Antibody Fv variants against nuclear transport factor 2B

The target was nuclear transport factor 2B from Mesangiospermae: MSQMDPDAVSKAFVEHYYSTFDTNRVGLAGLYQEASMLTFEGQKIQGVQSIVAKLTSLPFQQCKHHISTVDCQPSGPASGMLVFVSGNLQLAGEEHALKFSQMFHLMPTPQGSFYVFNDIFRLNYA

Starting Fv (H: marks heavy-chain and L: light-chain residues, each chain numbered sequentially): VH: QVQLVQSGAEVKKPGASVKVSCKAFGYTFIMLAIHWVRQAPGQGLEWVGWISPASGETNYAQKFQGRVTMTRDTSISTAYMELSRLRSDDTAVYYCARNKVFVVLFDIWGQGTMVTVSS VL: DIQMTQSPSSVSASVGDRVTIACRASESIGLNLNWYQQRPGKAPQLLIYAAITLQSGVPSRFSGSGSGTDFTLTINSLQPEDFATYYCQQTLAAELTFGGGTKLEIK

This is the structural model for those sequences.
């Protein structure tokens, strides 16, 4: 079975995710499903409606993600992908950017797309 | 610039087969699934199935299982749908549409191919 | 599979009117719902995905709402180009299904 290049899919995902986060955060709803989980700074949030509510409620109304690194690996025989991101989050009105790391576990849909099954976001204070 | 271009209209008799083509332009063909949707005259939209251009994996609506075959030729960025043992109620416009990688949605549709099945 | 029921089957309205179109799923689909517009003789065009998110390039007079089983497409201040047929589509199940369509006609 031919497979799409994991690096190409992961790069496209990261570009799409952070552009949407920074410009039209409600648009992230299409990336999550009821089985999806977000852990945001230790807070566990289950399901697409709760995840989108969390993300849209963040005090990041004007922000810009600057991506430093992207790593990816296949996540075993189920055709999933792990995507690990590090970078800086610049908030409007803040002098210093916040360092962050984020892990996504992408899983295929029955319709030939991918969705975010797991999402872990952490600010890096050190 | 991004588009899907389908083969021309077909007139068939009951019991025959038809093969509709869908050629992709302006994007990386193997990255996005191709779905097929049909619409009988004056009726709504009906999903037929999809194919992965990368792997050739398919999934068909139960109604069409055993009569539809979807294939692709990646060297010419073209997907195909073949429907066999045609009946008069298979008369419809057949559309191909591309599905986005990260959200299930059809953002680009072909122009449609009219298939008429009449005795 | 998941059945999608649209109502009304047709609606007459005037330019400038506000119109709502309903779509109901036979079981919960979360936000896995798209709306398409189809003009006569043309292929469908995506308007809204994930129930609430406007596709790029679609005018802001279109909006989607709802979750679970009950969904609404709203068109504010109808324009002449909005007279078309509208379809909802569930995207949760492997077998994708569309609603029966709502034809929006000029009064």
């Amino acid at each position: 079975m031919s497979q799409m290049d994991p690096d190409a899919v992961s790069k496209a995902f990261v570009e799409h995710y952070y552009s949407t986060f920074d410009t039209n955060r409600v648009g992230l709803a299409g990336l999550y499903q009821e089985a999806s989980m977000l852990t945001f700074e230790g807070q566990k949030i289950q399901g697409v409606q709760s995840i989108v509510a969390k993300l849209t409620s963040l005090p990041f109304q004007q922000c810009k993600h600057h991506i430093s690194t992207v790593d990816c690996q296949p996540s075993g025989p189920a055709s999933g992908m792990l995507v690990f991101v590090s970078g800086n989050l610049q908030l409007a009105g803040e002098e210093h950017a916040l360092k962050f790391s984020q892990m996504f576990h992408l899983m295929p849909t029955p319709q030939g797309s991918f969705y975010v099954f797991n999402d872990i976001f952490r600010l890096n204070y050190a | 610039q991004v588009q899907l271009v389908q083969s021309g209209a077909e007139v068939k008799k009951p019991g025959a087969s038809v093969k509709v083509s869908c050629k992709a332009f302006g994007y990386t063909f193997i990255m996005l699934a191709i779905h097929w949707v049909r619409q009988a005259p004056g009726q709504g939209l009906e999903w037929v199935g999809w194919i992965s251009p990368a792997s050739g994996e398919t999934n068909y609506a139960q109604k069409f299982q055993g009569r539809v075959t979807m294939t692709r030729d990646t060297s010419i960025s073209t997907a195909y749908m073949e429907l066999s043992r045609l009946r008069s109620d298979d008369t419809a416009v057949y559309y191909c549409a591309r599905n986005k990688v990260f959200v299930v949605l059809f953002d680009i549709w072909g122009q449609g191919t009219m298939v008429t099945v009449s005795s | 599979d998941i059945q999608m029921t649209q109502s009304p089957s047709s609606v007459s309205a005037s330019v400038g009117d506000r119109v709502t179109i309903a779509c109901r799923a036979s079981e919960s689909i979360g936000l896995n719902l798209n709306w398409y517009q189809q003009r006569p003789g043309k292929a469908p065009q995506l308007l809204i995905y994930a129930a609430i998110t406007l596709q790029s390039g679609v005018p802001s007079r279109f909006s989607g709402s709802g979750s679970g089983t009950d969904f609404t497409l709203t068109i504010n201040s109808l324009q002449p180009e909005d007279f078309a047929t509208y379809y909802c589509q569930q995207t949760l199940a492997a077998e994708l299904t569309f609603g029966g369509g709502t034809k929006l006609e000029i009064k």

All structures and binding changes described here were predicted by computer, and none was measured.

1. H:W50Y ranked level with the starting design, which remained the baseline. In CDR-H2, H:Trp50 had hydrogen-bonded to the backbone of target Pro110 and lain against the loop formed by Pro110, Gln111 and Gly112. Tyrosine kept the hydrogen bond, but its smaller ring covered only Gln111. Elsewhere, H:His35 and L:Leu92 lost their hydrogen bonds to target Gln111, while the H:Val101 backbone gained one to target Ser113. Either aromatic side chain with a hydrogen-bond donor seemed able to serve this loop.

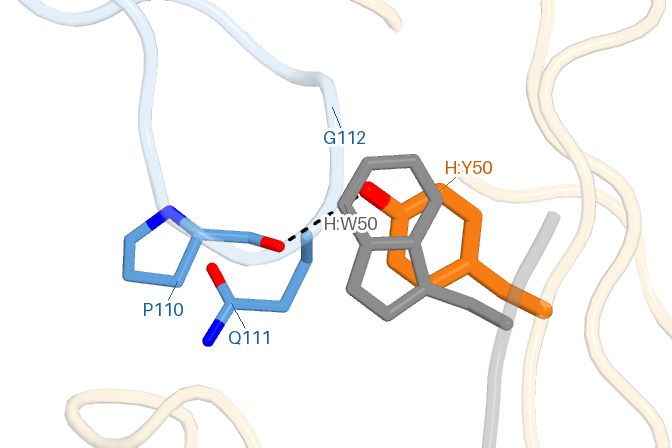
H:W50Y beside target Pro110, Gln111 and Gly112, with the old side chain in gray, the new one in orange and target residues in blue. These views use one predicted model apiece and draw its polar contacts as dashes; a bond that most other predictions lack is treated as absent in the text.

2. L:L92Y ranked far lower than the baseline and was dropped. L:Leu92, in CDR-L3, had reached target Gln111 through a backbone hydrogen bond. The mutant could not be placed reliably on the target, so there were no new contacts to compare. Tyrosine can in principle make the same backbone bond, which left the size of the loss unexplained.

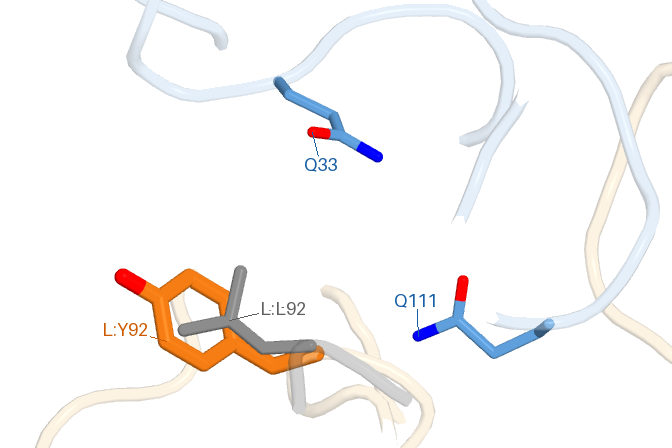
L:L92Y shown with target Gln33 and Gln111.

3. H:I30Y + H:F102M was predicted to bind more weakly, and the baseline stayed. In CDR-H1, H:Ile30 had only grazed target Met4, and tyrosine found no lasting contact. In CDR-H3, H:Phe102 had nestled against target Val9, Ala12, Phe13 and His16 on a helix and Phe114 on a strand. Methionine kept both phenylalanines but traded the rest for target Leu31 and Leu106. H:Met31 picked up target Ala8, while contacts with target Ala29, Gly30 and Gln49 disappeared. Removing the ring from a largely hydrophobic pocket was a plausible cause, though this candidate alone could not separate the two mutations.

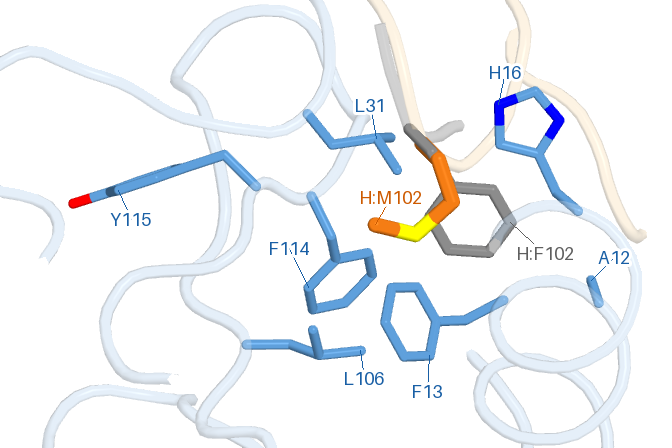
H:F102M among target Ala12, Phe13, His16, Leu31, Leu106 and Phe114.

4. H:N99V was predicted to bind more tightly and became the baseline. H:Asn99, in CDR-H3, had hydrogen-bonded to target Ser113 and to the backbone of target Gln111. Valine gave up those bonds and only brushed the stretch from Gln111 to Ser113, while H:Met31 gained contact with target Val9. A polar group must shed water to pair up in an interface, so the asparagine's bonds may have earned little. A compact, branched valine may also have supported the loop better, although the contacts did not establish this.

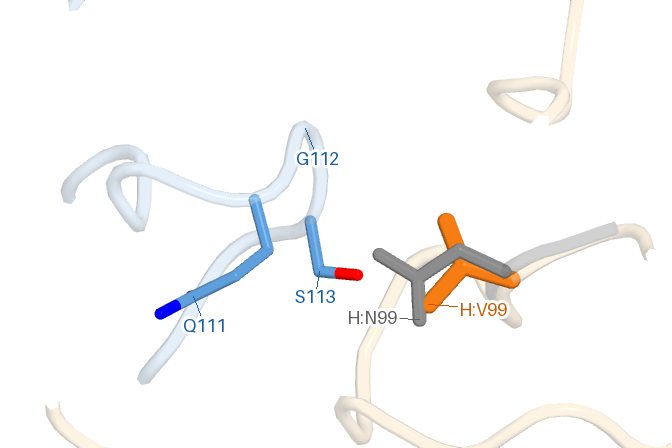
H:N99V next to target Gln111, Gly112 and Ser113.

5. H:V103A + L:L92Y left the ranking essentially unchanged, and neither mutation was kept. H:Val103 in CDR-H3 had rested on target Gly30, whereas alanine made a backbone hydrogen bond to target Ser113. L:Tyr92 lost the backbone bond to target Gln111 and scarcely reached it. H:Phe102 added target Leu31, and L:Thr53 came off target Gly27. The same tyrosine had been very costly in candidate 2, so its effect apparently depended on its surroundings. Either H:Ala103 or the inherited H:Val99 could have made the difference.

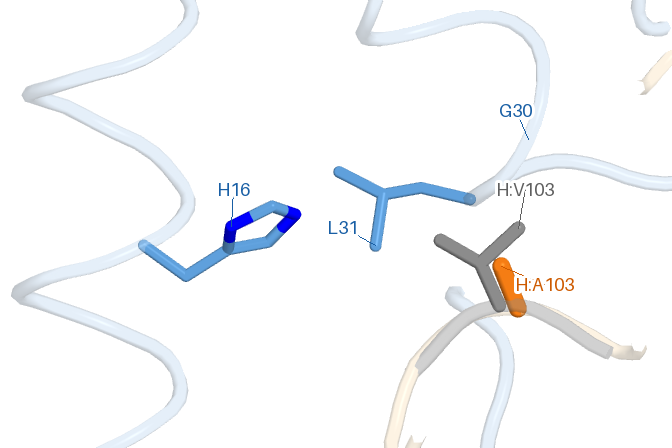
H:V103A with target His16, Gly30 and Leu31.

6. With H:V103P, the Fv ranked lower, so valine stayed. Proline still lay against target Gly30, and H:Phe102 gained target Leu31. The losses appeared in the light chain, where L:Leu31 left target Gln49 and L:Asn32 lost its hydrogen bond to target Gln33. Proline restricts the backbone and removes its amide hydrogen, so it may have reshaped CDR-H3 enough to disturb how the neighboring light chain sat.

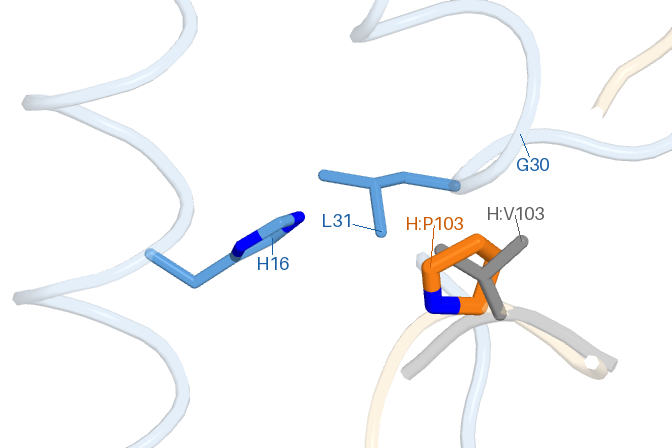
H:V103P with target His16, Gly30 and Leu31.

7. L:N32D weakened predicted binding and was discarded. In CDR-L1, L:Asn32 had hydrogen-bonded to target Gln33, but aspartate held no consistent contact with the target. A new contact between L:Tyr49 and target Gly30 did not make up the difference. Aspartate has nearly the shape of asparagine, but replaces a neutral amide with a charged group that cannot donate a hydrogen bond. The missing amide probably mattered, and a negative charge near target Glu34 may have added to the cost.

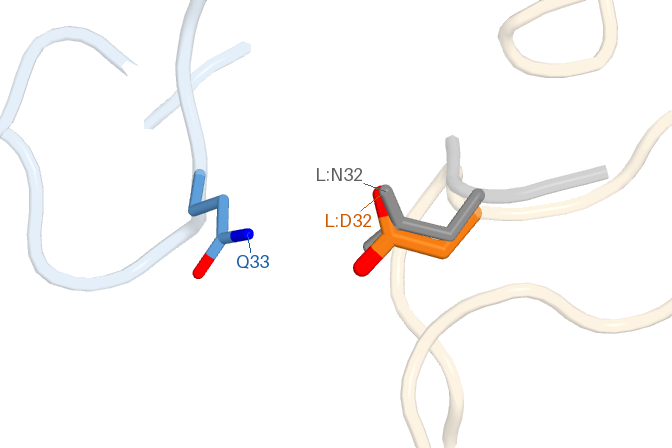
L:N32D beside target Gln33.

8. H:F102N was predicted to bind far more weakly and was not carried forward. Asparagine still touched target Phe13 and His16, added Leu31 and made a backbone hydrogen bond to Ser113, but it lost Val9, Ala12 and Phe114. Its neighbors H:Val101 and H:Val103 also gained backbone bonds to target Ser113, while the light chain lost its hold on target Gln33 and Gln49. The extra hydrogen bonds apparently could not compensate for putting a small polar side chain where a large nonpolar ring had been buried.

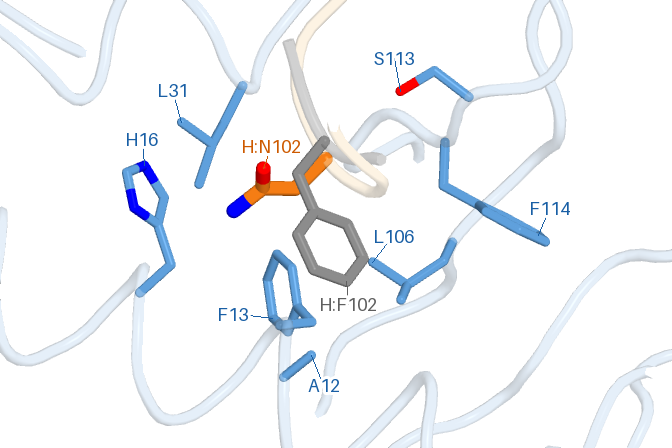
H:F102N among target Ala12, Phe13, His16, Leu31, Ser113 and Phe114.

9. H:F102M, this time alone, ranked lower, and phenylalanine was retained. Methionine contacted target Phe13, Leu31, Leu106, Phe114 and Tyr115, leaving the helix residues Val9, Ala12 and His16. As in candidate 3, other binder residues lost target Ala29, Gly30 and Gln49. The penalty was smaller than with asparagine, which suggested that hydrophobicity met part of the pocket's needs and that a flat, rigid ring fitted it better than a flexible chain.

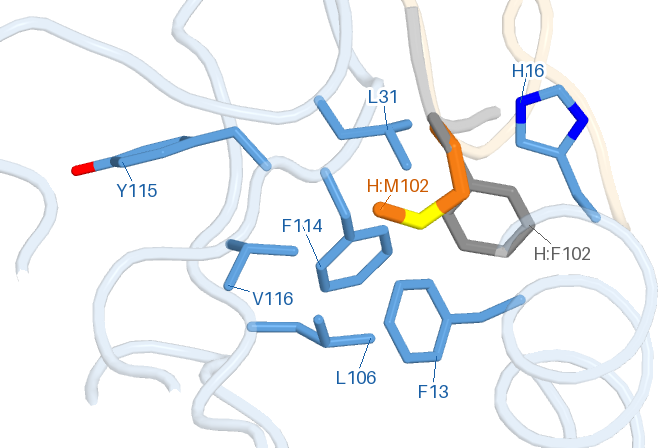
H:F102M among target Phe13, His16, Leu31, Leu106, Phe114 and Tyr115.

10. For H:S55Q + L:N32T, the prediction was weaker binding, and the baseline held. H:Ser55 in CDR-H2 had been only marginally in touch with target Gln3. Glutamine settled against that residue and formed a main-chain hydrogen bond with the backbone of target Ser2. L:Thr32, meanwhile, lost the bond to target Gln33 and found no stable replacement. That echoed candidate 7 and made the threonine the likelier cause, but neither mutation was tested alone.

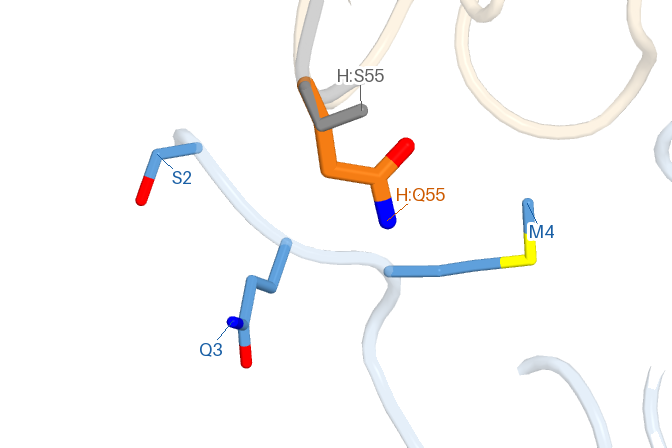
H:S55Q near target Ser2, Gln3 and Met4.

11. L:T53H ranked far lower and was set aside. In CDR-L2, L:Thr53 had hydrogen-bonded to the backbone of target Val26 and sat against Gly27 in the same helix. Histidine kept the bond but leaned on Val26 and Ala29 instead, and L:Ala50 lost its own contact with target Ala29. The ring may have been too bulky for such a close approach to the helix. Preserving the hydrogen bond was not enough to preserve the ranking.

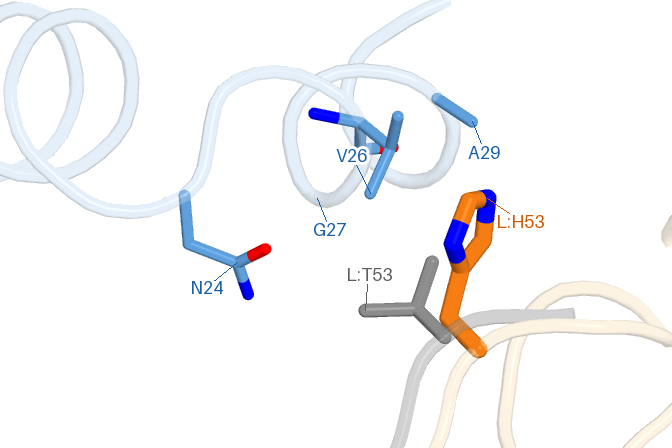
L:T53H with target Asn24, Val26, Gly27 and Ala29.

12. H:V99S + H:V101Y fell far below the baseline in the ranking, so both valines stayed. H:Val99 had only skimmed target Gln111 to Ser113, while H:Val101 had paired backbone to backbone with target Phe114. No trustworthy arrangement of the complex emerged for this candidate. A large tyrosine might have disrupted that pairing, or serine might have supported CDR-H3 less well, but the loss could not be assigned to either.

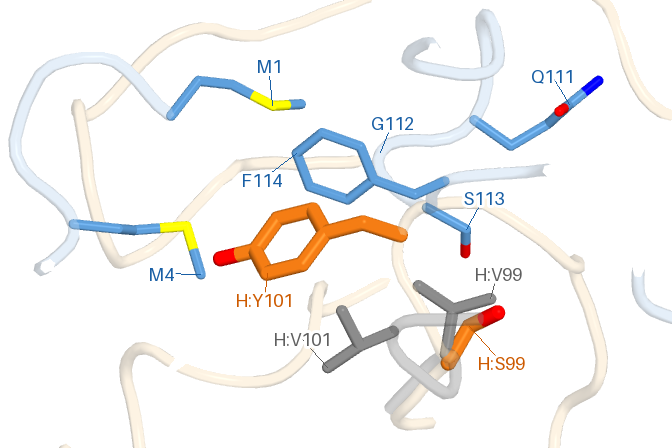
H:V99S + H:V101Y laid onto the baseline's pose, with target Met1, Met4 and Gln111 to Phe114.

13. L:T53V ranked higher and was carried forward as the baseline. Valine kept the contact with target Gly27 and gave up the hydrogen bond to the target Val26 backbone. It is almost the same shape as threonine, with a methyl in place of the hydroxyl. Taken with the histidine result, this suggested that a compact, nonpolar fit against the glycine mattered more here than the hydrogen bond.

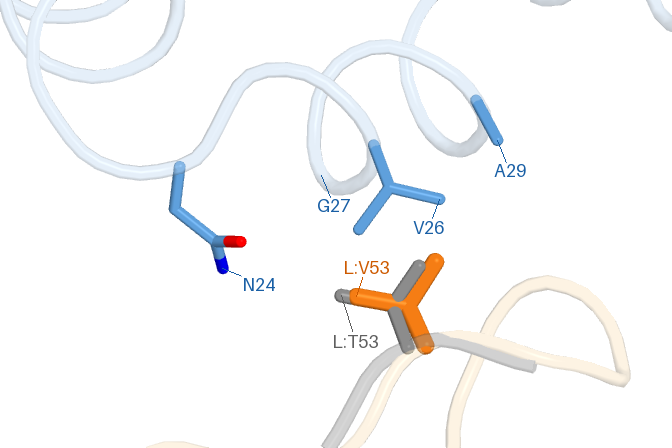
L:T53V with target Asn24, Val26, Gly27 and Ala29.

14. H:K100G + L:G30S was predicted to bind more tightly, and both mutations entered the baseline. In CDR-H3, H:Lys100 had bonded to target Ser113 through its backbone, and glycine did the same without the long, charged side chain. In CDR-L1, L:Gly30 had hardly reached target Glu34, whereas serine rested against it. The gain could have come from this added contact, from glycine letting CDR-H3 adopt an easier conformation, or from both.

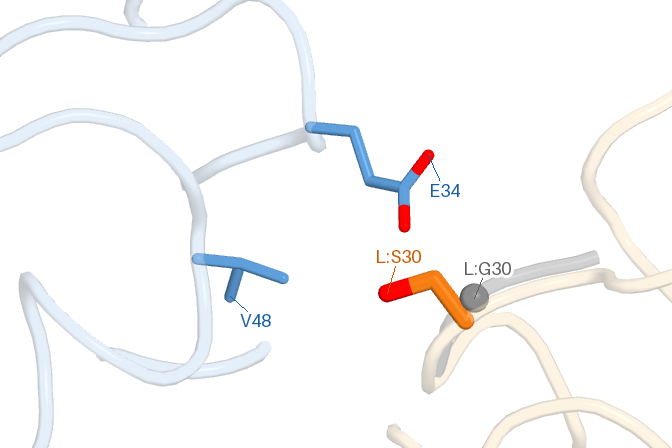
L:G30S near target Glu34 and Val48.

15. L:N32Q made no appreciable difference to the ranking, and asparagine remained. Glutamine lay against target Gln33 instead of hydrogen-bonding to it. Since aspartate and threonine had both lost touch with that residue in lower-ranked candidates, a neutral amide able to reach it seemed more important than the particular bond.

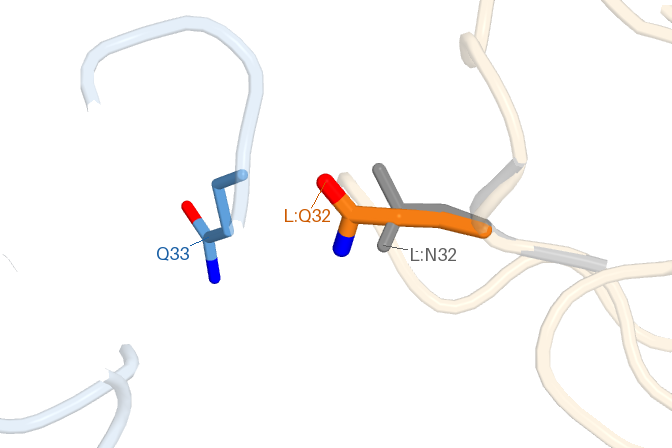
L:N32Q beside target Gln33.

The best design overall was candidate 14, carrying H:N99V + H:K100G + L:G30S + L:T53V. It ranked far higher than the start, and its interface was predicted with confidence.

Its sequence was: VH: QVQLVQSGAEVKKPGASVKVSCKAFGYTFIMLAIHWVRQAPGQGLEWVGWISPASGETNYAQKFQGRVTMTRDTSISTAYMELSRLRSDDTAVYYCARVGVFVVLFDIWGQGTMVTVSS VL: DIQMTQSPSSVSASVGDRVTIACRASESISLNLNWYQQRPGKAPQLLIYAAIVLQSGVPSRFSGSGSGTDFTLTINSLQPEDFATYYCQQTLAAELTFGGGTKLEIK

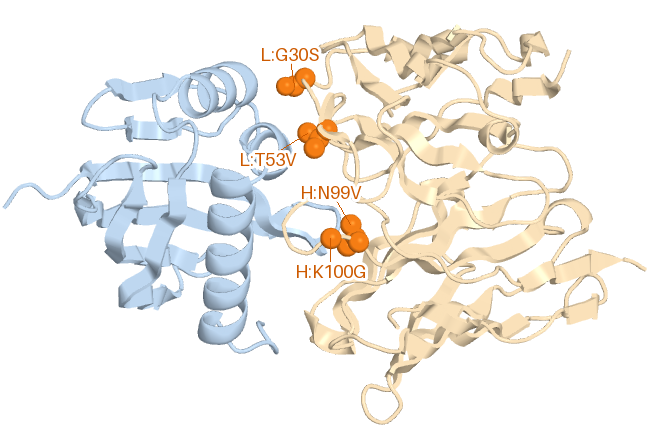
The whole final complex, with the target in pale blue, the binder in pale orange and the side chains that differ from the start as orange spheres.

Against this target, the predictions favored an aromatic anchor at H:Phe102, set between the target helix bearing Phe13 and the strand bearing Phe114, with backbone hydrogen bonds from H:Gly100 and H:Val101 alongside. The target loop around Gln111 was held by H:His35, H:Val104, CDR-L3 and an aromatic residue at H:50, where tryptophan and tyrosine did equally well. Small nonpolar valines were preferred at H:99 and L:53, even at the cost of hydrogen bonds, and L:32 did best with asparagine or glutamine facing target Gln33. H:Gly100 and L:Ser30 were favored as a pair.

The predictions argued against methionine and especially asparagine at H:102, proline at H:103, aspartate at L:32 and a bulky histidine at L:53. They also disfavored H:V99S + H:V101Y and H:S55Q + L:N32T as combinations. Tyrosine at L:92 was a risk, tolerated in one setting and heavily penalized in another.